Mutating a minibinder against a bacterial phosphoesterase domain

A methionine just past a short loop marked the site on this bacterial calcineurin-like phosphoesterase domain-containing protein. Around it lay a largely helical surface, with aliphatic side chains among glutamates and arginines. The 70-residue minibinder met it with its first helix, the following loop and part of its second helix. All structures and outcomes here were model predictions, and experiments might show different effects on binding.

Target sequence: MKKFIFCSDLHGDVQDHDTVDALYQFADVYKPDVKVFGGDLFDFRNIRRGAGPAERQDSMACDIECGLEFLSKFEPDVLLLGNHDKRLWDTAEYHTHGIVQDAARQGVREILYRCRKIKCKVIPYDAAKGYHDLGRIRFIHGYHAGIFATKKHAEIYAPPSGIVLHGHTHAIQYHSIAKPKGGAGMGVGCLAQTDMSYNKHMTGRMMHQNGFAYGYADGTEWNVFQAKKGKKWHLVKELMTIG

Starting binder: MEPEEYSESDARKLIWMLEFFLRSGSLKRFPRPNFRSFRSAVIEAFEQTGLSNFSEEDQEVYREFRRIPD

Predicted starting complex, target first:
Amino acid sequence: MKKFIFCSDLHGDVQDHDTVDALYQFADVYKPDVKVFGGDLFDFRNIRRGAGPAERQDSMACDIECGLEFLSKFEPDVLLLGNHDKRLWDTAEYHTHGIVQDAARQGVREILYRCRKIKCKVIPYDAAKGYHDLGRIRFIHGYHAGIFATKKHAEIYAPPSGIVLHGHTHAIQYHSIAKPKGGAGMGVGCLAQTDMSYNKHMTGRMMHQNGFAYGYADGTEWNVFQAKKGKKWHLVKELMTIG
Amino acid sequence: MEPEEYSESDARKLIWMLEFFLRSGSLKRFPRPNFRSFRSAVIEAFEQTGLSNFSEEDQEVYREFRRIPD
């Protein structure tokens, strides 16, 4: 039996500190065998296409520092890259100005060095190959948005009689595929701030919730539990085996 | 590097990356021949365009970077 934690969407300096602190405390007590980070460790809002003036003036160093600090404290065994993380890789490969491109390349080298130091496997952002499996549990960042995102992820990615766990949507969602040996999908929420005042005016984005997933895999058997932010954190630290 | 090809947006991205290098300690892992070339290119770019449109904090990031020996 292997115990796991799956969490996602930190976005560097815009992390929700209450959720991250709860995650650290839980990991210390739960003692998972496998820790998986589902992507968007960084935000990289400064370098996105279509960045606004305010985003372009934000310090990228704070974003990177907070993401690397989380990496060193959580020490995931697997880091899936998200679409925000990919912004740095894209700048390193495709940016038109050589000095900026070289700077981004060194940023990538530093992140990979930090992952190597903690023996963390880095999985590129890739809709076909960007996953990690633990038995019949598949971890992805996520590639679909909207109210049907978890359904689409379940249909495309879930192992037979298994489950796919994803971030990206920042929402807690569940969907079962109604067919023989069909799978399920689960959006696990996010570690990032949910910025309630801004999001109240954007229909369809009000489902952002702080949370993470944990559970176990044992051969073909598995189960997944959802941690969800409330006034307090109520978490299950021990499994009882009957039979 | 030609100043006209080096936009204000490029300069801001570069300052952000320099700040990352200074704060993270990643410069120790920057290969020295590559760092020397990079440092020279950065200095040349900012000598040509100046830093007057940047905040004092950003200008200090560049000054701190410039003090690093190659």
């Amino acid at each position: 039996m292997k115990k796991f934690i799956f969490c996602s969407d930190l976005h560097g300096d815009v992390q929700d500190h209450d959720t991250v602190d709860a995650l650290y405390q839980f990991a210390d007590v739960y003692k998972p065998d496998v820790k998986v980070f589902g992507g968007d460790l960084f935000d990289f809002r400064n370098i996105r296409r279509g960045a606004g003036p305010a985003e372009r003036q934000d310090s990228m160093a704070c974003d990177i520092e907070c993401g690397l600090e989380f990496l060193s404290k959580f020490e995931p065994d697997v880091l899936l890259l998200g679409n925000h993380d990919k912004r740095l890789w894209d700048t390193a490969e495709y940016h038109t100005h050589g000095i900026v491109q070289d700077a981004a390349r060194q940023g990538v080298r530093e992140i990979l060095y930090r992952c190597r130091k903690i023996k963390c496997k880095v999985i590129p952002y890739d809709a076909a190959k960007g996953y990690h499996d633990l038995g019949r549990i598949r971890f992805i960042h996520g590639y679909h948005a909207g109210i049907f995102a978890t359904k689409k992820h379940a249909e495309i990615y879930a192992p037979p009689s298994g489950i796919v766990l994803h971030g990206h949507t920042h929402a807690i969602q569940y969907h079962s595929i109604a067919k023989p040996k069909g799978g399920a999908g689960m959006g696990v929420g996010c570690l990032a701030q949910t910025d309630m005042s801004y999001n109240k005016h954007m229909t369809g984005r009000m489902m952002h919730q702080n949370g993470f997933a944990y559970g176990y895999a044992d051969g073909t058997e598995w189960n997944v539990f959802q941690a969800k932010k409330g006034k307090k954190w109520h978490l299950v630290k021990e499994l009882m085996t009957i039979g | 590097m030609e100043p006209e090809e080096y936009s204000e947006s490029d300069a801001r991205k570069l300052i952000w990356m320099l700040e990352f290098f200074l704060r993270s300690g990643s410069l120790k892992r920057f290969p020295r021949p590559n760092f020397r070339s990079f440092r020279s290119a950065v200095i040349e770019a900012f000598e040509q365009t100046g830093l007057s449109n940047f905040s004092e904090e950003d200008q200090e990031v560049y000054r701190e970077f410039r003090r690093i020996p190659d």

The first design put arginine in place of binder Met17 and leucine in place of Phe20, and the calculation strongly disfavored it. Met17 had rested against target Met60, Leu88, Ala103 and Ala104, and Phe20 against Ile64, Leu68 and Glu110. The variant could not be placed reliably. Burying a charge among nonpolar residues was a plausible cause, though the mutations were not separated.

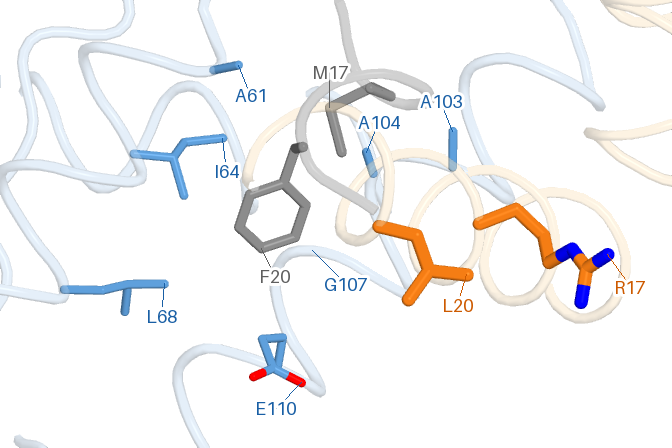
Binder Arg17 and Leu20, overlaid on the earlier pose near target Ile64, Leu68 and Ala103, with old side chains gray, new ones orange and target residues blue. Dashes in these pictures mark polar contacts in a single prediction; the text goes by what most predictions agree on, which may be fewer bonds.

With glutamine in place of binder Trp16, the modelled interface improved. The indole had lain against target Asn46, Arg56 and Met60. Glutamine touched Ser59 and Met60 and hydrogen-bonded to the Met60 backbone, suggesting that a slim amide suited this polar edge. This design became the incumbent.

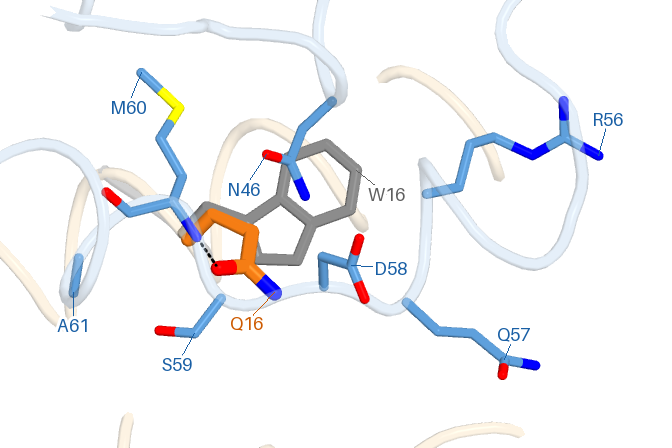
Glutamine replacing binder Trp16, beside target Arg56, Ser59 and Met60.

Glutamate in place of binder Ser9 left the calculation essentially unchanged. Serine had no persistent partner, and glutamate only grazed target Arg48 and Gly50. The mutation was not kept.

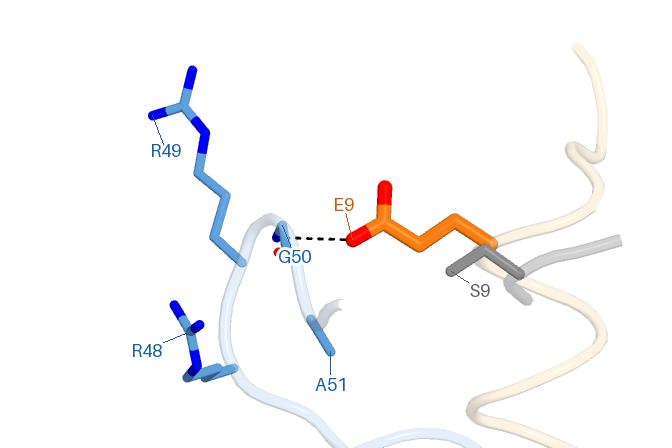
Glutamate replacing binder Ser9, near target Arg48 and Gly50.

Histidine in place of binder Arg29 was disfavored. Both side chains leaned on target Tyr113, but the salt bridge to target Glu110 became a hydrogen bond. The ion pair was apparently worth more than relief from the like charge of target Arg114.

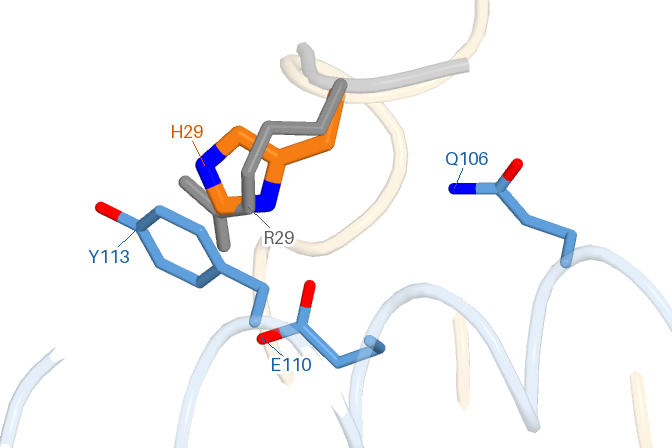
Histidine replacing binder Arg29, with target Glu110 and Tyr113.

Glutamine in place of binder Phe38 made the modelled interface deteriorate sharply. The ring had covered target Ile99, Asp102 and Ala103, and without it no dependable pose emerged. An amide probably could not replace the second helix's broad nonpolar contact.

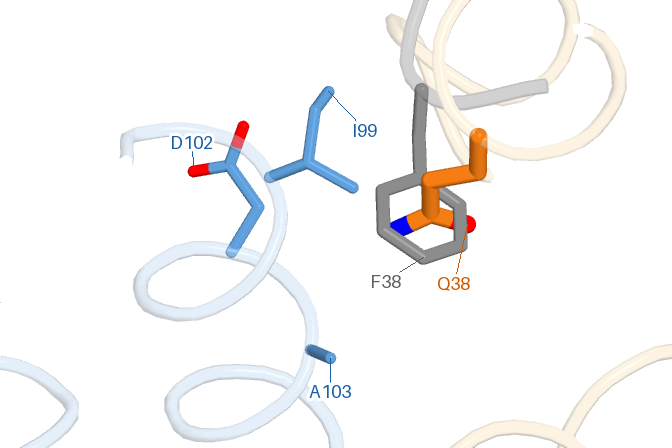
Glutamine replacing binder Phe38, with target Ile99, Asp102 and Ala103.

Aspartate in place of binder Gln16, together with serine in place of Pro31, was disfavored by the calculation. Aspartate touched target Asn46, Ile47 and Met60 but lacked the backbone hydrogen bond, perhaps being too short or unable to donate one. Serine gave up proline's faint contact with target Gln106 and Arg109. Binder Met17 and Phe20 also lost some packing.

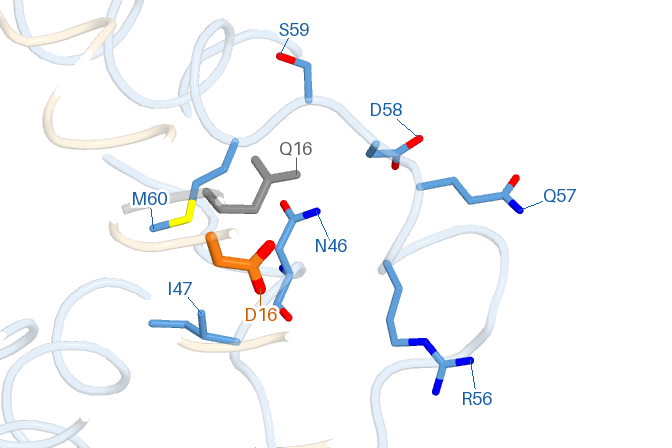
Aspartate replacing binder Gln16, among target Asn46, Ile47 and Met60.

Serine in place of binder Phe30 was heavily disfavored. The ring's only steady partner had been target Gln106, yet the variant found no convincing pose. That contact hardly explained so large a loss; the ring may also have braced the binder's loop.

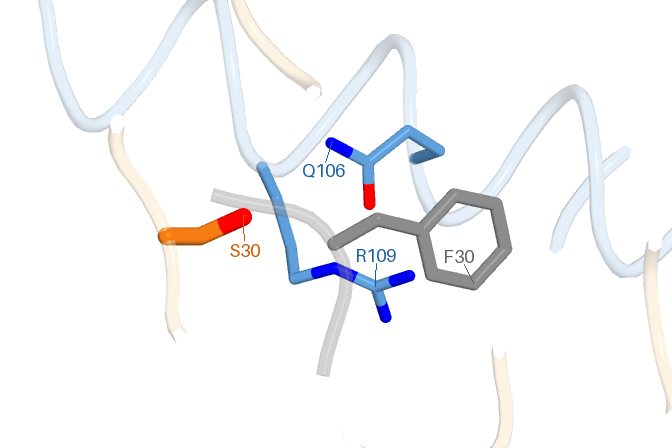
Serine replacing binder Phe30, overlaid on the earlier pose near target Gln106 and Arg109.

Serine in place of binder Pro31, now alone, made no appreciable difference and was not retained. Losing the light touch on target Gln106 and Arg109 seemed harmless, which pointed to Asp16 as the liability in the earlier pair.

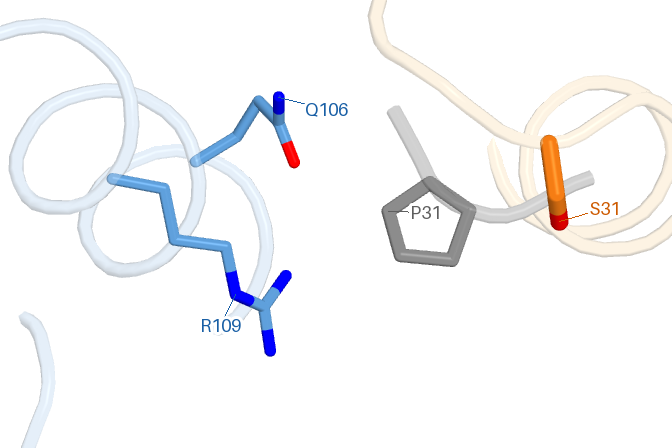
Serine replacing binder Pro31, near target Gln106 and Arg109.

With serine in place of binder Asp10 and leucine in place of Phe20, the modelled interface deteriorated. Serine kept aspartate's contact with target His97 but not Val100. Leucine held on to target Ile64, but exchanged Ala61, Leu68 and Glu110 for Leu88 and Gly107, and binder Gln16 lost its hydrogen bond. Leucine may have spanned the patch less well, though either mutation could have been responsible. Since a pose survived, Arg17 looked the likelier cause of the first design's collapse.

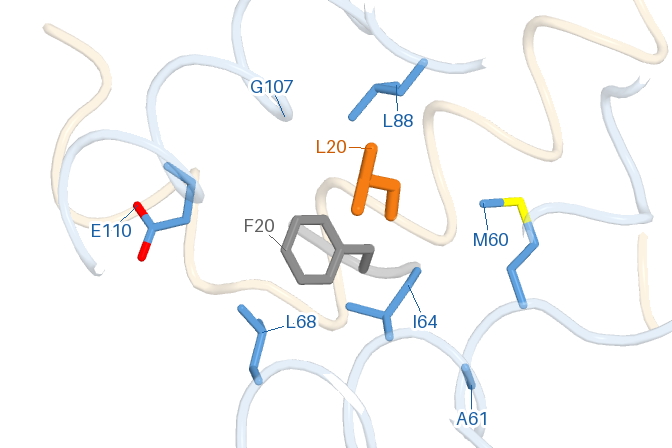
Leucine replacing binder Phe20, among target Ile64, Leu68, Leu88 and Gly107.

Leucine in place of binder Phe21 was strongly favored by the calculation. Its partners, target Ala103 and Gln106, stayed the same, so they did not explain the gain. Elsewhere, binder Met17 reached target Ile47 and Val100, and binder Asp10 hydrogen-bonded to target His95. The smaller side chain may have let the helix seat more snugly. This became the incumbent, carrying Gln16 and Leu21.

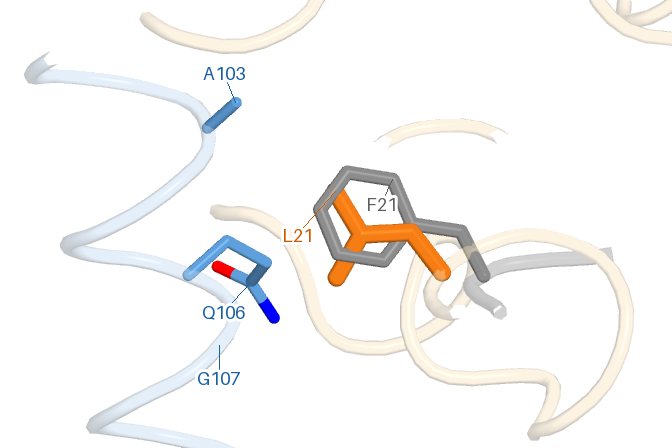
Leucine replacing binder Phe21, against target Ala103, Gln106 and Gly107.

Histidine in place of binder Tyr6 and glutamine in place of Phe30 brought a steep deterioration of the modelled interface. The aromatic rings had touched target His97 and Gln106 respectively, and neither replacement made a lasting contact. Binder Ser26 also lost its backbone hydrogen bond to target Gln106. The earlier Ser30 result cast suspicion on losing Phe30, without clearing His6.

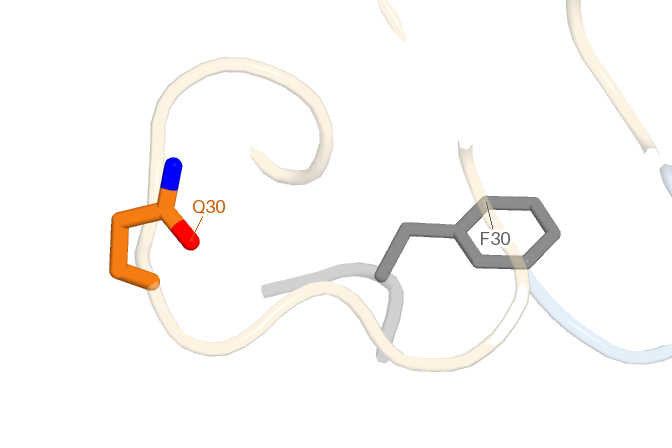
Glutamine replacing binder Phe30, with the old binder overlaid on the new pose and no target residue close enough to draw.

For glycine in place of binder Ala41, the calculation was indifferent. Removing the methyl left only a glancing contact with target Ile99, evidently at little cost. The incumbent kept its alanine.

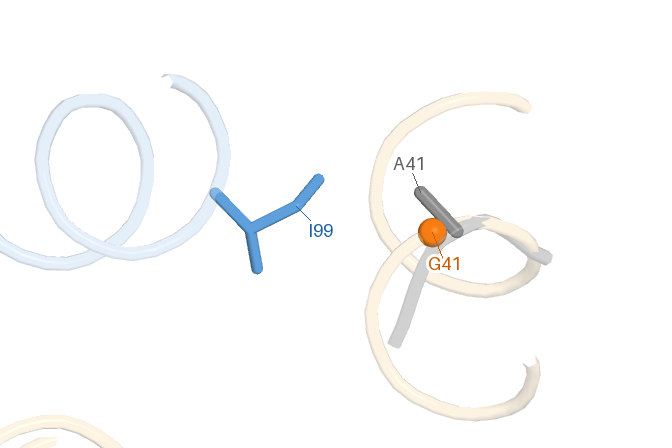
Glycine replacing binder Ala41, next to target Ile99.

Tyrosine in place of binder Glu4, paired with isoleucine in place of Arg23, was disfavored. Position 4 shifted from target Thr96 to His97. Isoleucine touched target Ala61 and Glu65 but could not reproduce arginine's salt bridge to the latter. That was a reasonable explanation, although neither mutation was tested alone.

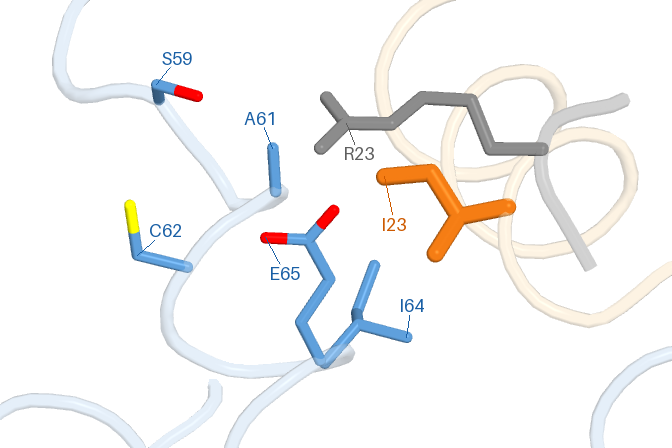
Isoleucine replacing binder Arg23, near target Ala61 and Glu65.

Leucine in place of binder Lys13 and glutamate in place of Asn34 improved the modelled interface. Lysine had touched target Ile47, whereas leucine bridged Ile47 and Val100, a natural setting for a nonpolar side chain. Asparagine had been unengaged, while glutamate formed a salt bridge with target Arg109. Either or both could have helped, and both passed into the new incumbent.

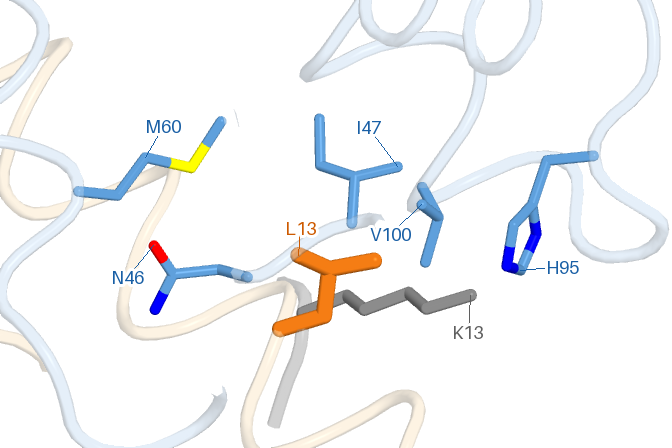
Leucine replacing binder Lys13, with target Ile47 and Val100.

Glutamate in place of binder Ser9, tried on this background, was again neither favored nor disfavored. Serine now hydrogen-bonded to target Arg56, and glutamate turned this into a salt bridge. Trading one polar contact for another apparently gained little, and serine stayed.

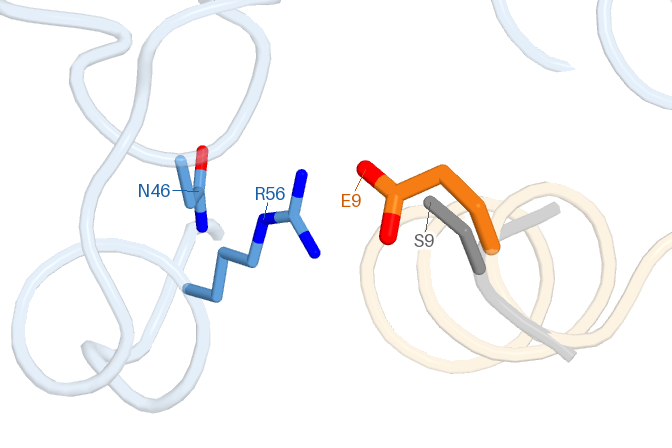
Glutamate replacing binder Ser9, near target Asn46 and Arg56.

The best design overall therefore carried Leu13, Gln16, Leu21 and Glu34. The calculation favored it over the start by a wide margin, and its interface was confidently predicted.

Final binder: MEPEEYSESDARLLIQMLEFLLRSGSLKRFPRPEFRSFRSAVIEAFEQTGLSNFSEEDQEVYREFRRIPD

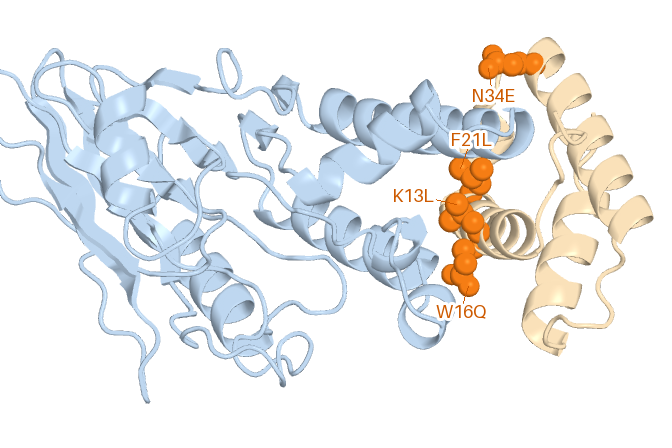
The final complex, with the target pale blue, the binder pale orange and the mutated side chains as orange spheres.

The predictions favored a nonpolar core with fitted polar contacts around it. In the core, binder Met17 lay against target Met60, Val100, Ala103 and Ala104, binder Phe20 against target Ile64 and Leu68, and binder Phe38 over target Ile99 and Ala103. Binder Phe30 was best left in place beside target Gln106. Bulk was not always preferred: leucine beat phenylalanine at binder position 21, and glutamine, bonding to the target's Met60 backbone, beat tryptophan at 16.

At the rim, the calculation favored binder Arg29 opposite target Glu110 and, less certainly, binder Arg23 opposite target Glu65. Binder Leu13 and Glu34, facing target Ile47 and Arg109, were supported only as a pair. Binder positions 9, 31 and 41 tolerated the mutations tried. The changes to avoid were polar replacements for Phe30 or Phe38, histidine at 29 and, judging from paired mutations, a charge at 17, aspartate at 16 and possibly leucine at 20.